User: My target is a PIN domain-containing protein from Cyanophyceae, and my starting design is a 70-residue minibinder.

Target: MTIYIFDTDHLNFYGRNNLAVMMRLLTSNIRLATTAINVEEQMKGRLAQIAEAQDEAKKSIAYQRLVETVTLLSEFNILQYSAKPYKIYETLKEQCTDVGTQELRIASIALANNGVLLTRNIQYFNKIPGLIIEDWSI

Starting design: SEEEYIALLNEIKRNAYAILEAAIAEGASEEEQARIGNEYRRIHRERARGNYEESRRILDGMLRRYGLLN

Folding the sequences together gives this model.
């Protein structure tokens, strides 16, 4: 069974009930997956929003969004950055010098799981050998 | 079981296309499209949890709403 791995943009599409993504999801024999790296990215963004909130009303909204994010992520199988992925990362880092560190980690997890990465960031991920990429937002 | 999962998936696939087609034919607003997306998300979530009866219940409700279930 092929594993489909949601990059941050596709997590956001899923959270907003994007019909294109939902239809693909409903009509496929798949399970929801994302990576620990994507979890880190989502949580960093929410923590920054809480820190930036200047009054209690804005803080309240920021905390509500944090809770919504935790709830959203609980729907996903979260693929870990374990030994197999980080060994792939070490190889990719030598080969792909103009791709960001976090993108290489995400790709390494996808490769380690023989997964398809769902992302709109084709420019970055196309450079990675063997990585299969799709965009479900269209 | 795996057989139950695949049977439910096929049932959902057939009916999800029918629901979407009916909604488009009625000129579904952006608001209505968001509601359909939310119901599709719930169907998938319950299916993934193994709650097949709940997943079917939600699907049947949508079918009734669009006149696709007698």
């Amino acid at each position: 069974m092929t594993i489909y791995i949601f990059d941050t943009d596709h997590l956001n599409f899923y959270g907003r009930n994007n019909l294109a993504v939902m239809m693909r999801l409903l009509t496929s024999n798949i399970r929801l997956a994302t990576t620990a790296i994507n979890v880190e990215e989502q949580m960093k963004g929410r923590l920054a929003q809480i820190a930036e909130a200047q009054d209690e009303a804005k803080k309240s909204i920021a905390y509500q969004r944090l809770v919504e994010t935790v709830t959203l992520l609980s729907e996903f199988n979260i693929l870990q950055y374990s030994a197999k992925p980080y060994k792939i990362y070490e190889t990719l880092k030598e080969q792909c010098t103009d791709v960001g560190t976090q993108e290489l980690r995400i790709a390494s997890i996808a490769l380690a799981n023989n997964g398809v990465l769902l992302t709109r960031n084709i420019q970055y991920f196309n450079k990675i050998p063997g990585l299969i990429i799709e965009d479900w937002s269209i | 079981s795996e057989e139950e999962y695949i049977a439910l998936l096929n049932e959902i696939k057939r009916n999800a296309y029918a629901i979407l087609e009916a909604a488009i034919a009625e000129g579904a607003s952006e608001e209505e499209q968001a509601r359909i997306g939310n119901e599709y998300r719930r169907i998938h979530r319950e299916r993934a949890r193994g709650n097949y009866e709940e997943s079917r219940r939600i699907l049947d409700g949508m079918l009734r709403r669009y006149g696709l279930l007698n």

Where does the binder sit?

Advisor: It lies against a hydrophobic helical patch formed by target L19, M22, M23 and L26, with the polar N17 and E75 nearby. Binder helix 1 runs past the patch to the target loop around N29, while helix 2 sets Y40 on the patch and R41 among the polar groups. All structures here are model-generated, and every effect on binding is predicted from them, not measured.

User: Round 1 pairs I6N with A16W. By your best estimate, does that strengthen, weaken or preserve binding?

Advisor: Weakens it, by this prediction. In helix 1, I6 only grazes target N29, while A16 rests against target M23. The variant has no reliable placement. Tryptophan may be too bulky for the space alanine occupies, but the two mutations cannot be judged separately.

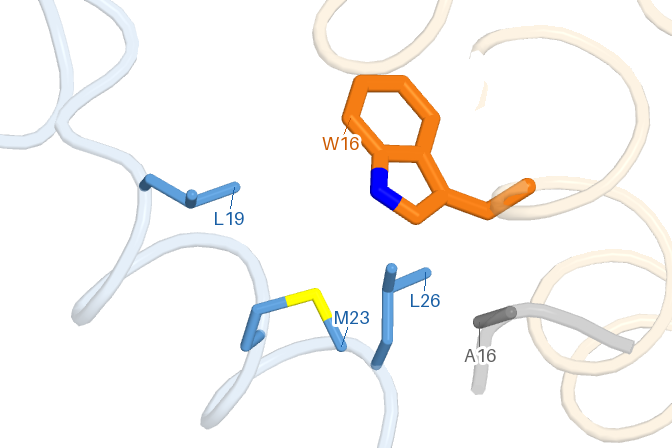
A16W near target L19, M23 and L26, with the old side chain gray, the new one orange and target residues blue. Throughout, dashed lines are the polar contacts of just the one model drawn; the text goes by what most predictions agree on, which may be fewer bonds.

User: Round 2, true or false: I6Y with R41T would outperform the running best, still the starting design.

Advisor: False, it is predicted to underperform. Binder R41 touches target Y14 and M22, hydrogen-bonds to N17 and the G15 backbone, and forms a salt bridge with E75. Short, uncharged threonine probably cannot replace that network, though I6Y may contribute. No dependable pose emerges.

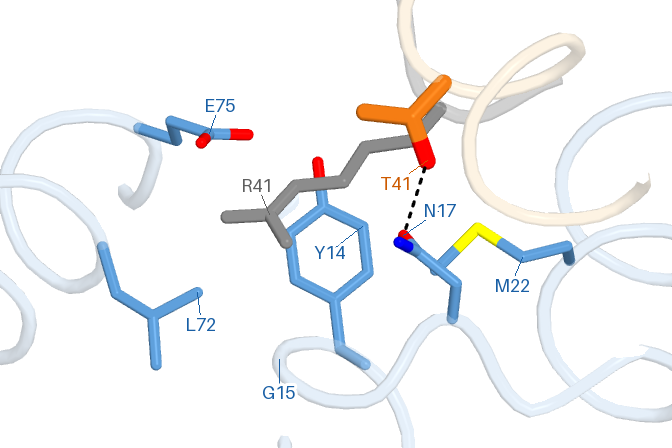
R41T beside target Y14, G15, N17, M22 and E75.

User: In round 3, how does Y40E affect the thermodynamic favourability of binding?

Advisor: It goes down, as modelled. The binder's tyrosine covers target L19, M22, M23 and L26. The variant cannot be placed with confidence, plausibly because burying a carboxylate among those nonpolar side chains is costly.

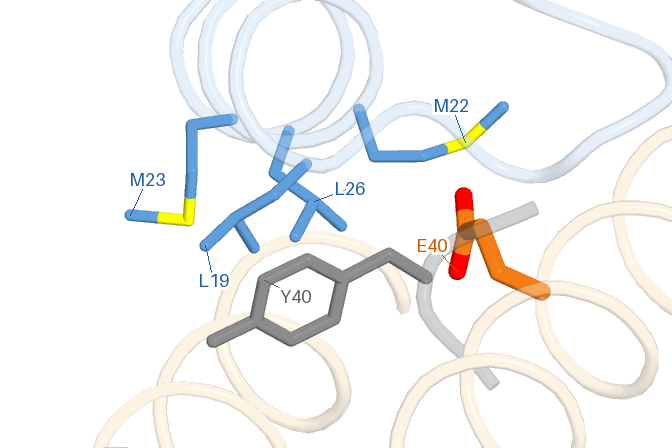
Y40E facing target L19, M22, M23 and L26.

User: For round 4, classify the effect of Y40I on affinity: enhancing, neutral or detrimental?

Advisor: Neutral in the prediction, so the starting design stays. Isoleucine keeps target M22 and L26 but gives up L19 and M23. Binder A16 gains target L26, and binder Y17 loses target M23. Taken with Y40E, this suggests that hydrophobic character matters more here than the ring.

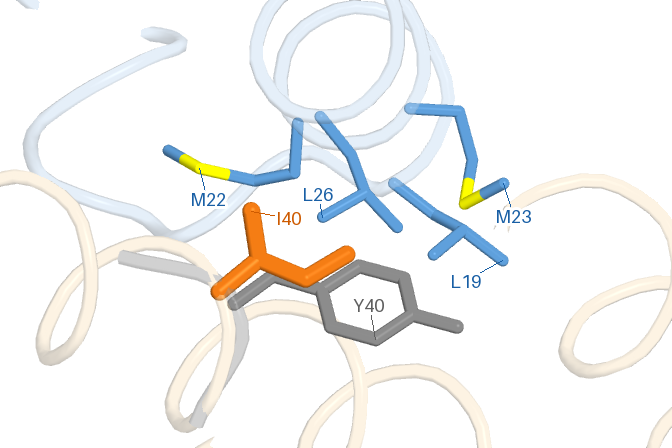
Y40I with target L19, M22, M23 and L26.

User: Round 5 combines I12F and L20I. Would you expect stronger, weaker or unchanged binding?

Advisor: Weaker, by the computed estimate. In helix 1, I12 meets target L26 and L20 meets target M23. Both replacements are hydrophobic, so shape may be the difficulty, but there is no trustworthy pose to show which one fits poorly.

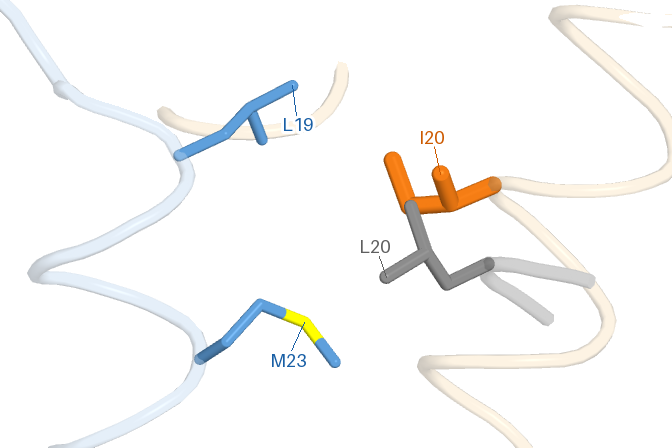
L20I next to target L19 and M23.

User: Round 6, true or false: L9D would bind better than the running best.

Advisor: True, by a large predicted margin, and it becomes the running best. In helix 1, L9 only skims target L26 through N29, and aspartate just brushes target I30. The binder as a whole shifts, however: its E2 gains a salt bridge with target R31, its I6 reaches target M1, and its K13 moves from target T27 to L26. Binder I12 and A16 lose target L26 and M23, respectively.

Aspartate's own contacts do not explain the gain, which may come from the new seating.

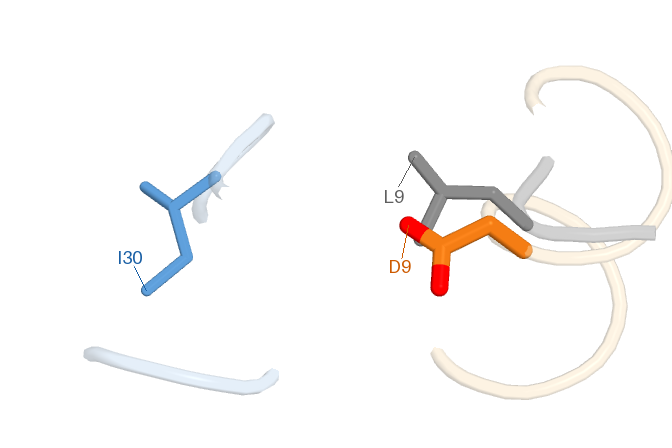
L9D near target I30, with the old binder laid onto the new pose.

User: Round 7 adds A34S and G37L. What happens to the favourability of binding?

Advisor: It goes up sharply in the prediction, and both mutations are carried forward with L9D. The original helix 2 residues hardly reach the target. Now S34 hydrogen-bonds to target N17, and L37 lies against target N17 and M22. Binder Y40 and R41 also gain contact with target M22, while binder L20 loses target L19. Filling a gap and adding a polar partner could both help, and this round does not separate them.

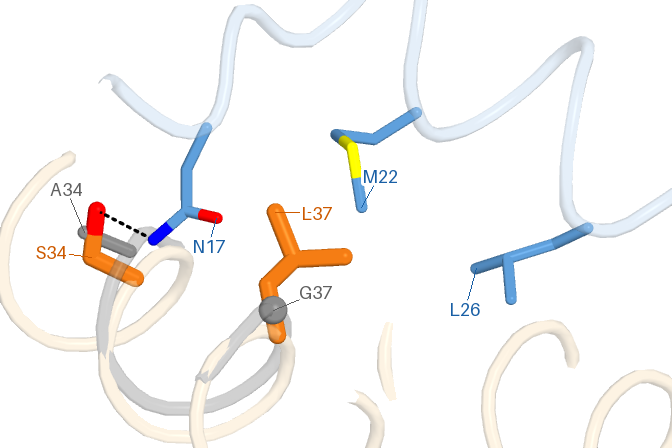
G37L and A34S with target N17, M22 and L26.

User: How would you classify K13F with H44R in round 8?

Advisor: Strongly detrimental to predicted affinity. Binder K13 leans on target L26 and hydrogen-bonds to the backbone of S28 and I30. Phenylalanine has no side-chain donor and touches target N29 instead. At binder position 44, arginine keeps target L32 but loses histidine's contact and backbone hydrogen bond with E75. Binder E2 and Y5 also lose target R31, and binder I6 loses target M1. Either mutation could be responsible.

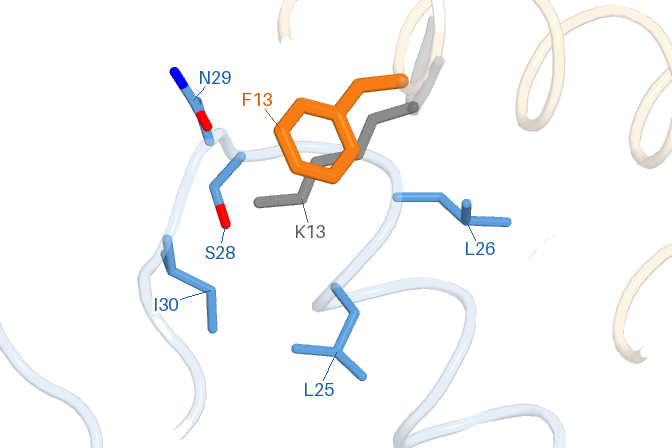
K13F beside target L26, S28, N29 and I30.

User: Does Y5I, in round 9, strengthen, weaken or preserve binding?

Advisor: Preserves it, by this prediction, and the running best keeps tyrosine. Near the start of helix 1, Y5 rests on target M1 and R31. Isoleucine makes no steady contact, and the salt bridge from binder E2 to target R31 disappears. These contacts therefore seem to contribute little.

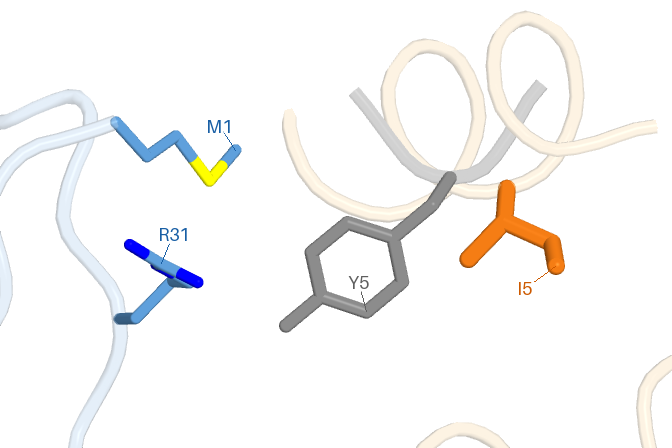
Y5I near target M1 and R31.

User: Round 10, true or false: N38Q would outperform the running best.

Advisor: False, the two are predicted to roughly tie, so N38 stays. This helix 2 asparagine hydrogen-bonds to target N17, which the longer glutamine only grazes. The bond may be dispensable because binder S34 and R41 also engage that residue.

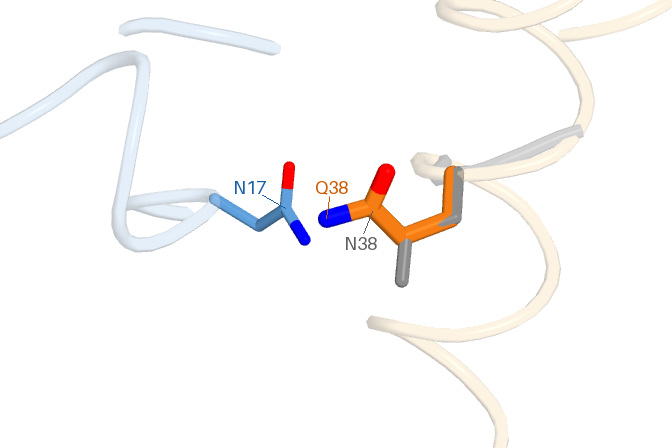
N38Q beside target N17.

User: In round 11, how does D9F change the favourability of binding?

Advisor: It is computed to go down. In the running best, D9 touches target M1, whereas phenylalanine scarcely reaches target I30. Binder Y5 loses target R31, and the hydrogen bonds from binder K13 to target I30 and from binder S34 to target N17 vanish. Since leucine also fares worse than aspartate here, a large hydrophobic residue may disturb how the binder sits.

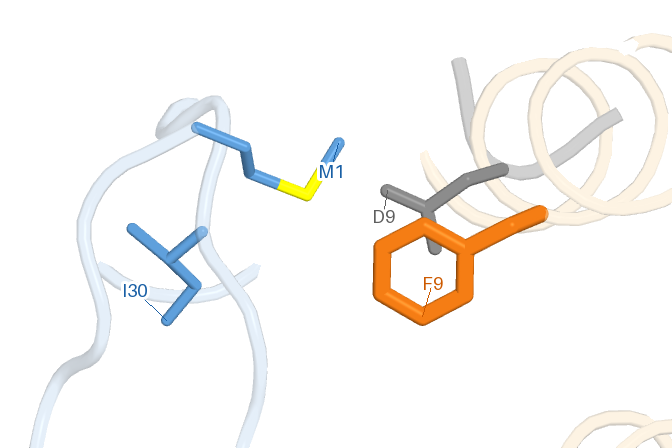
D9F with target M1 and I30.

User: Round 12 brings K13A and L20P. Enhancing, neutral or detrimental?

Advisor: Predicted to be highly detrimental, with no convincing pose. Alanine cannot make lysine's hydrogen bonds to the target S28 and I30 backbone. Binder L20 has only glancing contact with target L19, M23 and L26, but proline could distort helix 1. Both explanations remain open.

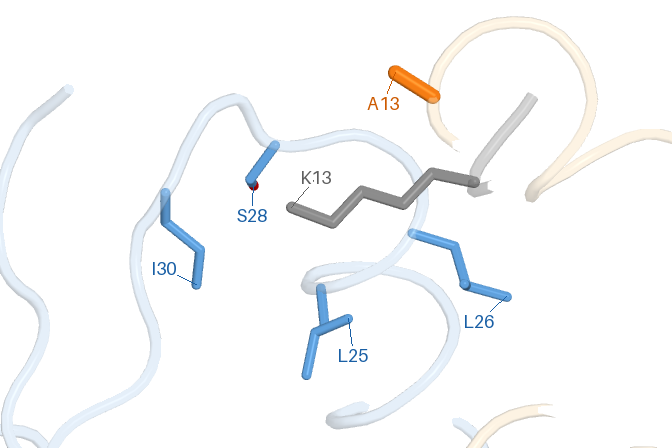
K13A near target L26, S28 and I30, with the variant laid onto the earlier design's pose.

User: What is your estimate for round 13, R41H with R45A?

Advisor: Much weaker predicted binding. Both helix 2 arginines form salt bridges with target E75, and both bridges go. Histidine still hydrogen-bonds to target N17, E75 and the Y14 backbone, but loses G15 and M22. Alanine loses target T71 and only skims S74 and E75. Binder Y40 gains target Y14, yet the result suggests that charge and reach are hard to replace.

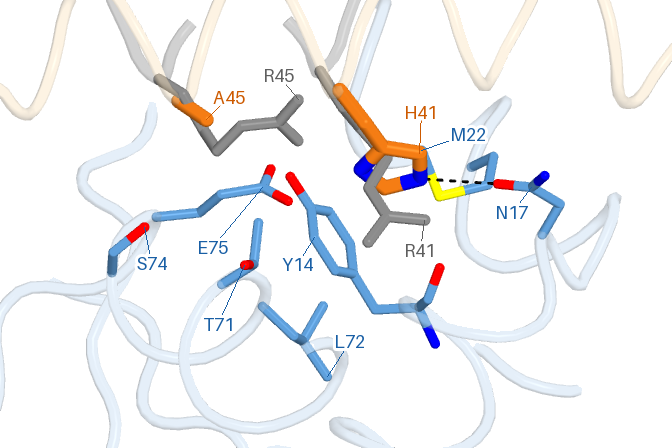
R41H and R45A among target Y14, N17, M22, T71 and E75.

User: Round 14, true or false: R41S alone would beat the running best.

Advisor: False, it is expected to fall far short, and the variant has no reliable placement. Serine is probably too small to span target Y14, G15, N17 and E75, and it carries no charge. As a single mutation, this points directly to the importance of binder R41.

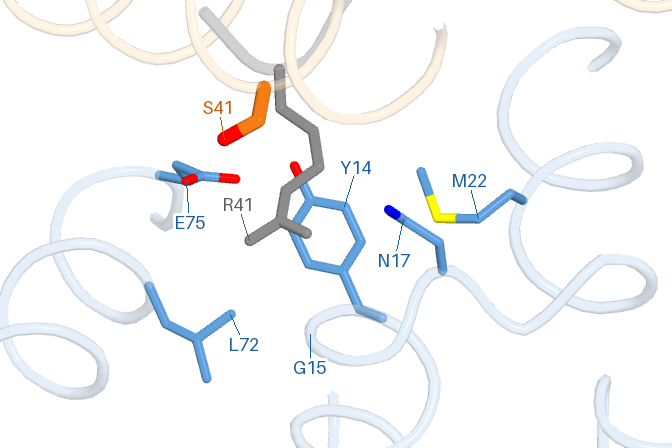
R41S near target Y14, G15, N17 and E75, with the variant laid onto the earlier design's pose.

User: How do L20V and R45K affect the favourability of binding in round 15?

Advisor: It drops steeply, as modelled. Valine touches target M23. Lysine still touches target E75 but loses arginine's salt bridge and its contact with T71. Binder R41 and H44 no longer press against target E75, and binder Y40 loses target L25, although the backbone of binder S34 gains a hydrogen bond to target N17. Positive charge alone may not suffice at position 45, but L20V could share the blame.

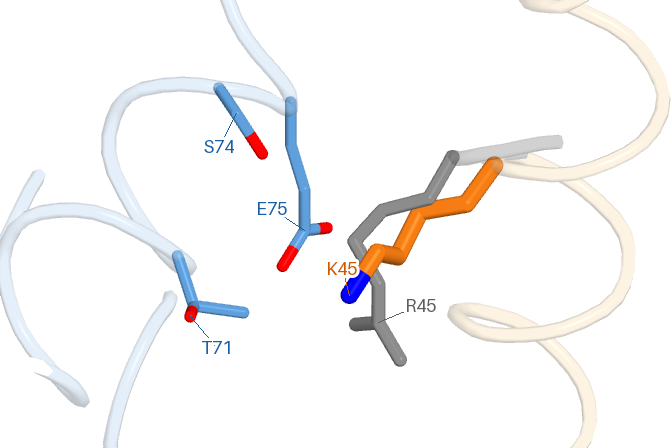
R45K beside target T71, S74 and E75.

User: Classify round 16, L37G with R41Y.

Advisor: Severely detrimental to computed affinity, with no credible pose. Glycine removes the side chain that meets target N17 and M22, and tyrosine cannot form arginine's salt bridge with target E75. This fits the other R41 replacements, though neither mutation is isolated here.

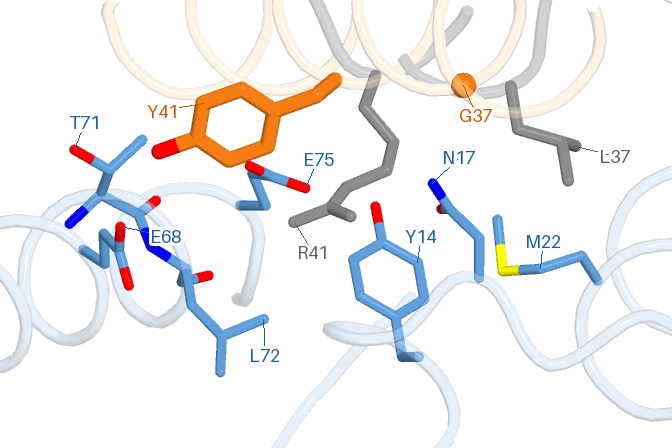
R41Y and L37G near target Y14, N17, M22 and E75, with the variant laid onto the earlier design's pose.

User: Does I24L, in round 17, strengthen, weaken or preserve binding?

Advisor: Preserves it, by this prediction, so I24 stays. From helix 1, isoleucine touches target L19. Leucine keeps that contact and adds target M23 without a clear benefit, suggesting that either hydrophobic shape serves.

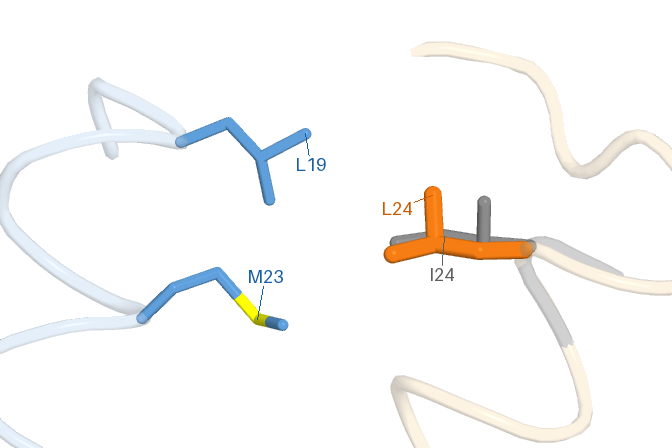
I24L next to target L19 and M23.

User: Which design ranks best overall?

Advisor: The one from round 7, carrying L9D, A34S and G37L. It is predicted to bind far better than the start, and its interface is modelled with confidence.

Its sequence: SEEEYIALDNEIKRNAYAILEAAIAEGASEEEQSRILNEYRRIHRERARGNYEESRRILDGMLRRYGLLN

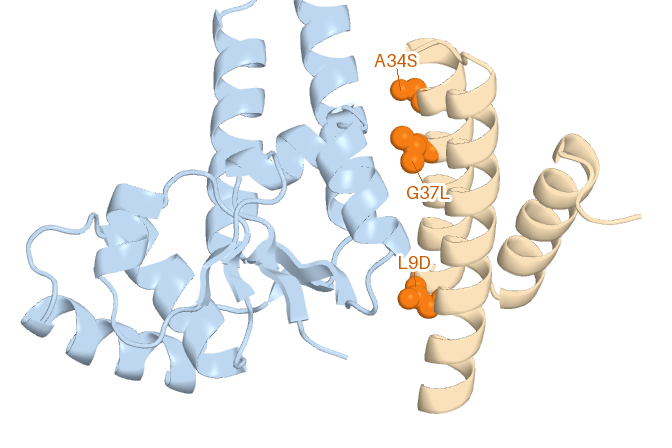
The whole final complex, with the target pale blue, the binder pale orange and the side chains that differ from the start as orange spheres.

User: What does this target want from a binder?

Advisor: The predictions favour a hydrophobic centre with polar anchors on either side. The clearest anchor is binder R41, which links target N17, E75 and the Y14 and G15 backbone. Binder H44 and R45 also engage target E75, and binder K13 donates hydrogen bonds to the target loop at S28 and I30, though the evidence for those three comes from paired mutations.

Over target M22 and L26, the predictions favour a hydrophobic residue at binder position 40, with tyrosine and isoleucine comparable in the starting design. They also favour leucine at 37 together with serine at 34, and aspartate at 9. Binder positions 5, 24 and 38 tolerate the substitutions tried.

The clearest things to avoid in the binder are glutamate at 40, leucine or phenylalanine at 9, and the loss of R41. Paired mutations also argue for caution with tryptophan at 16, proline within helix 1, and even a conservative lysine at 45.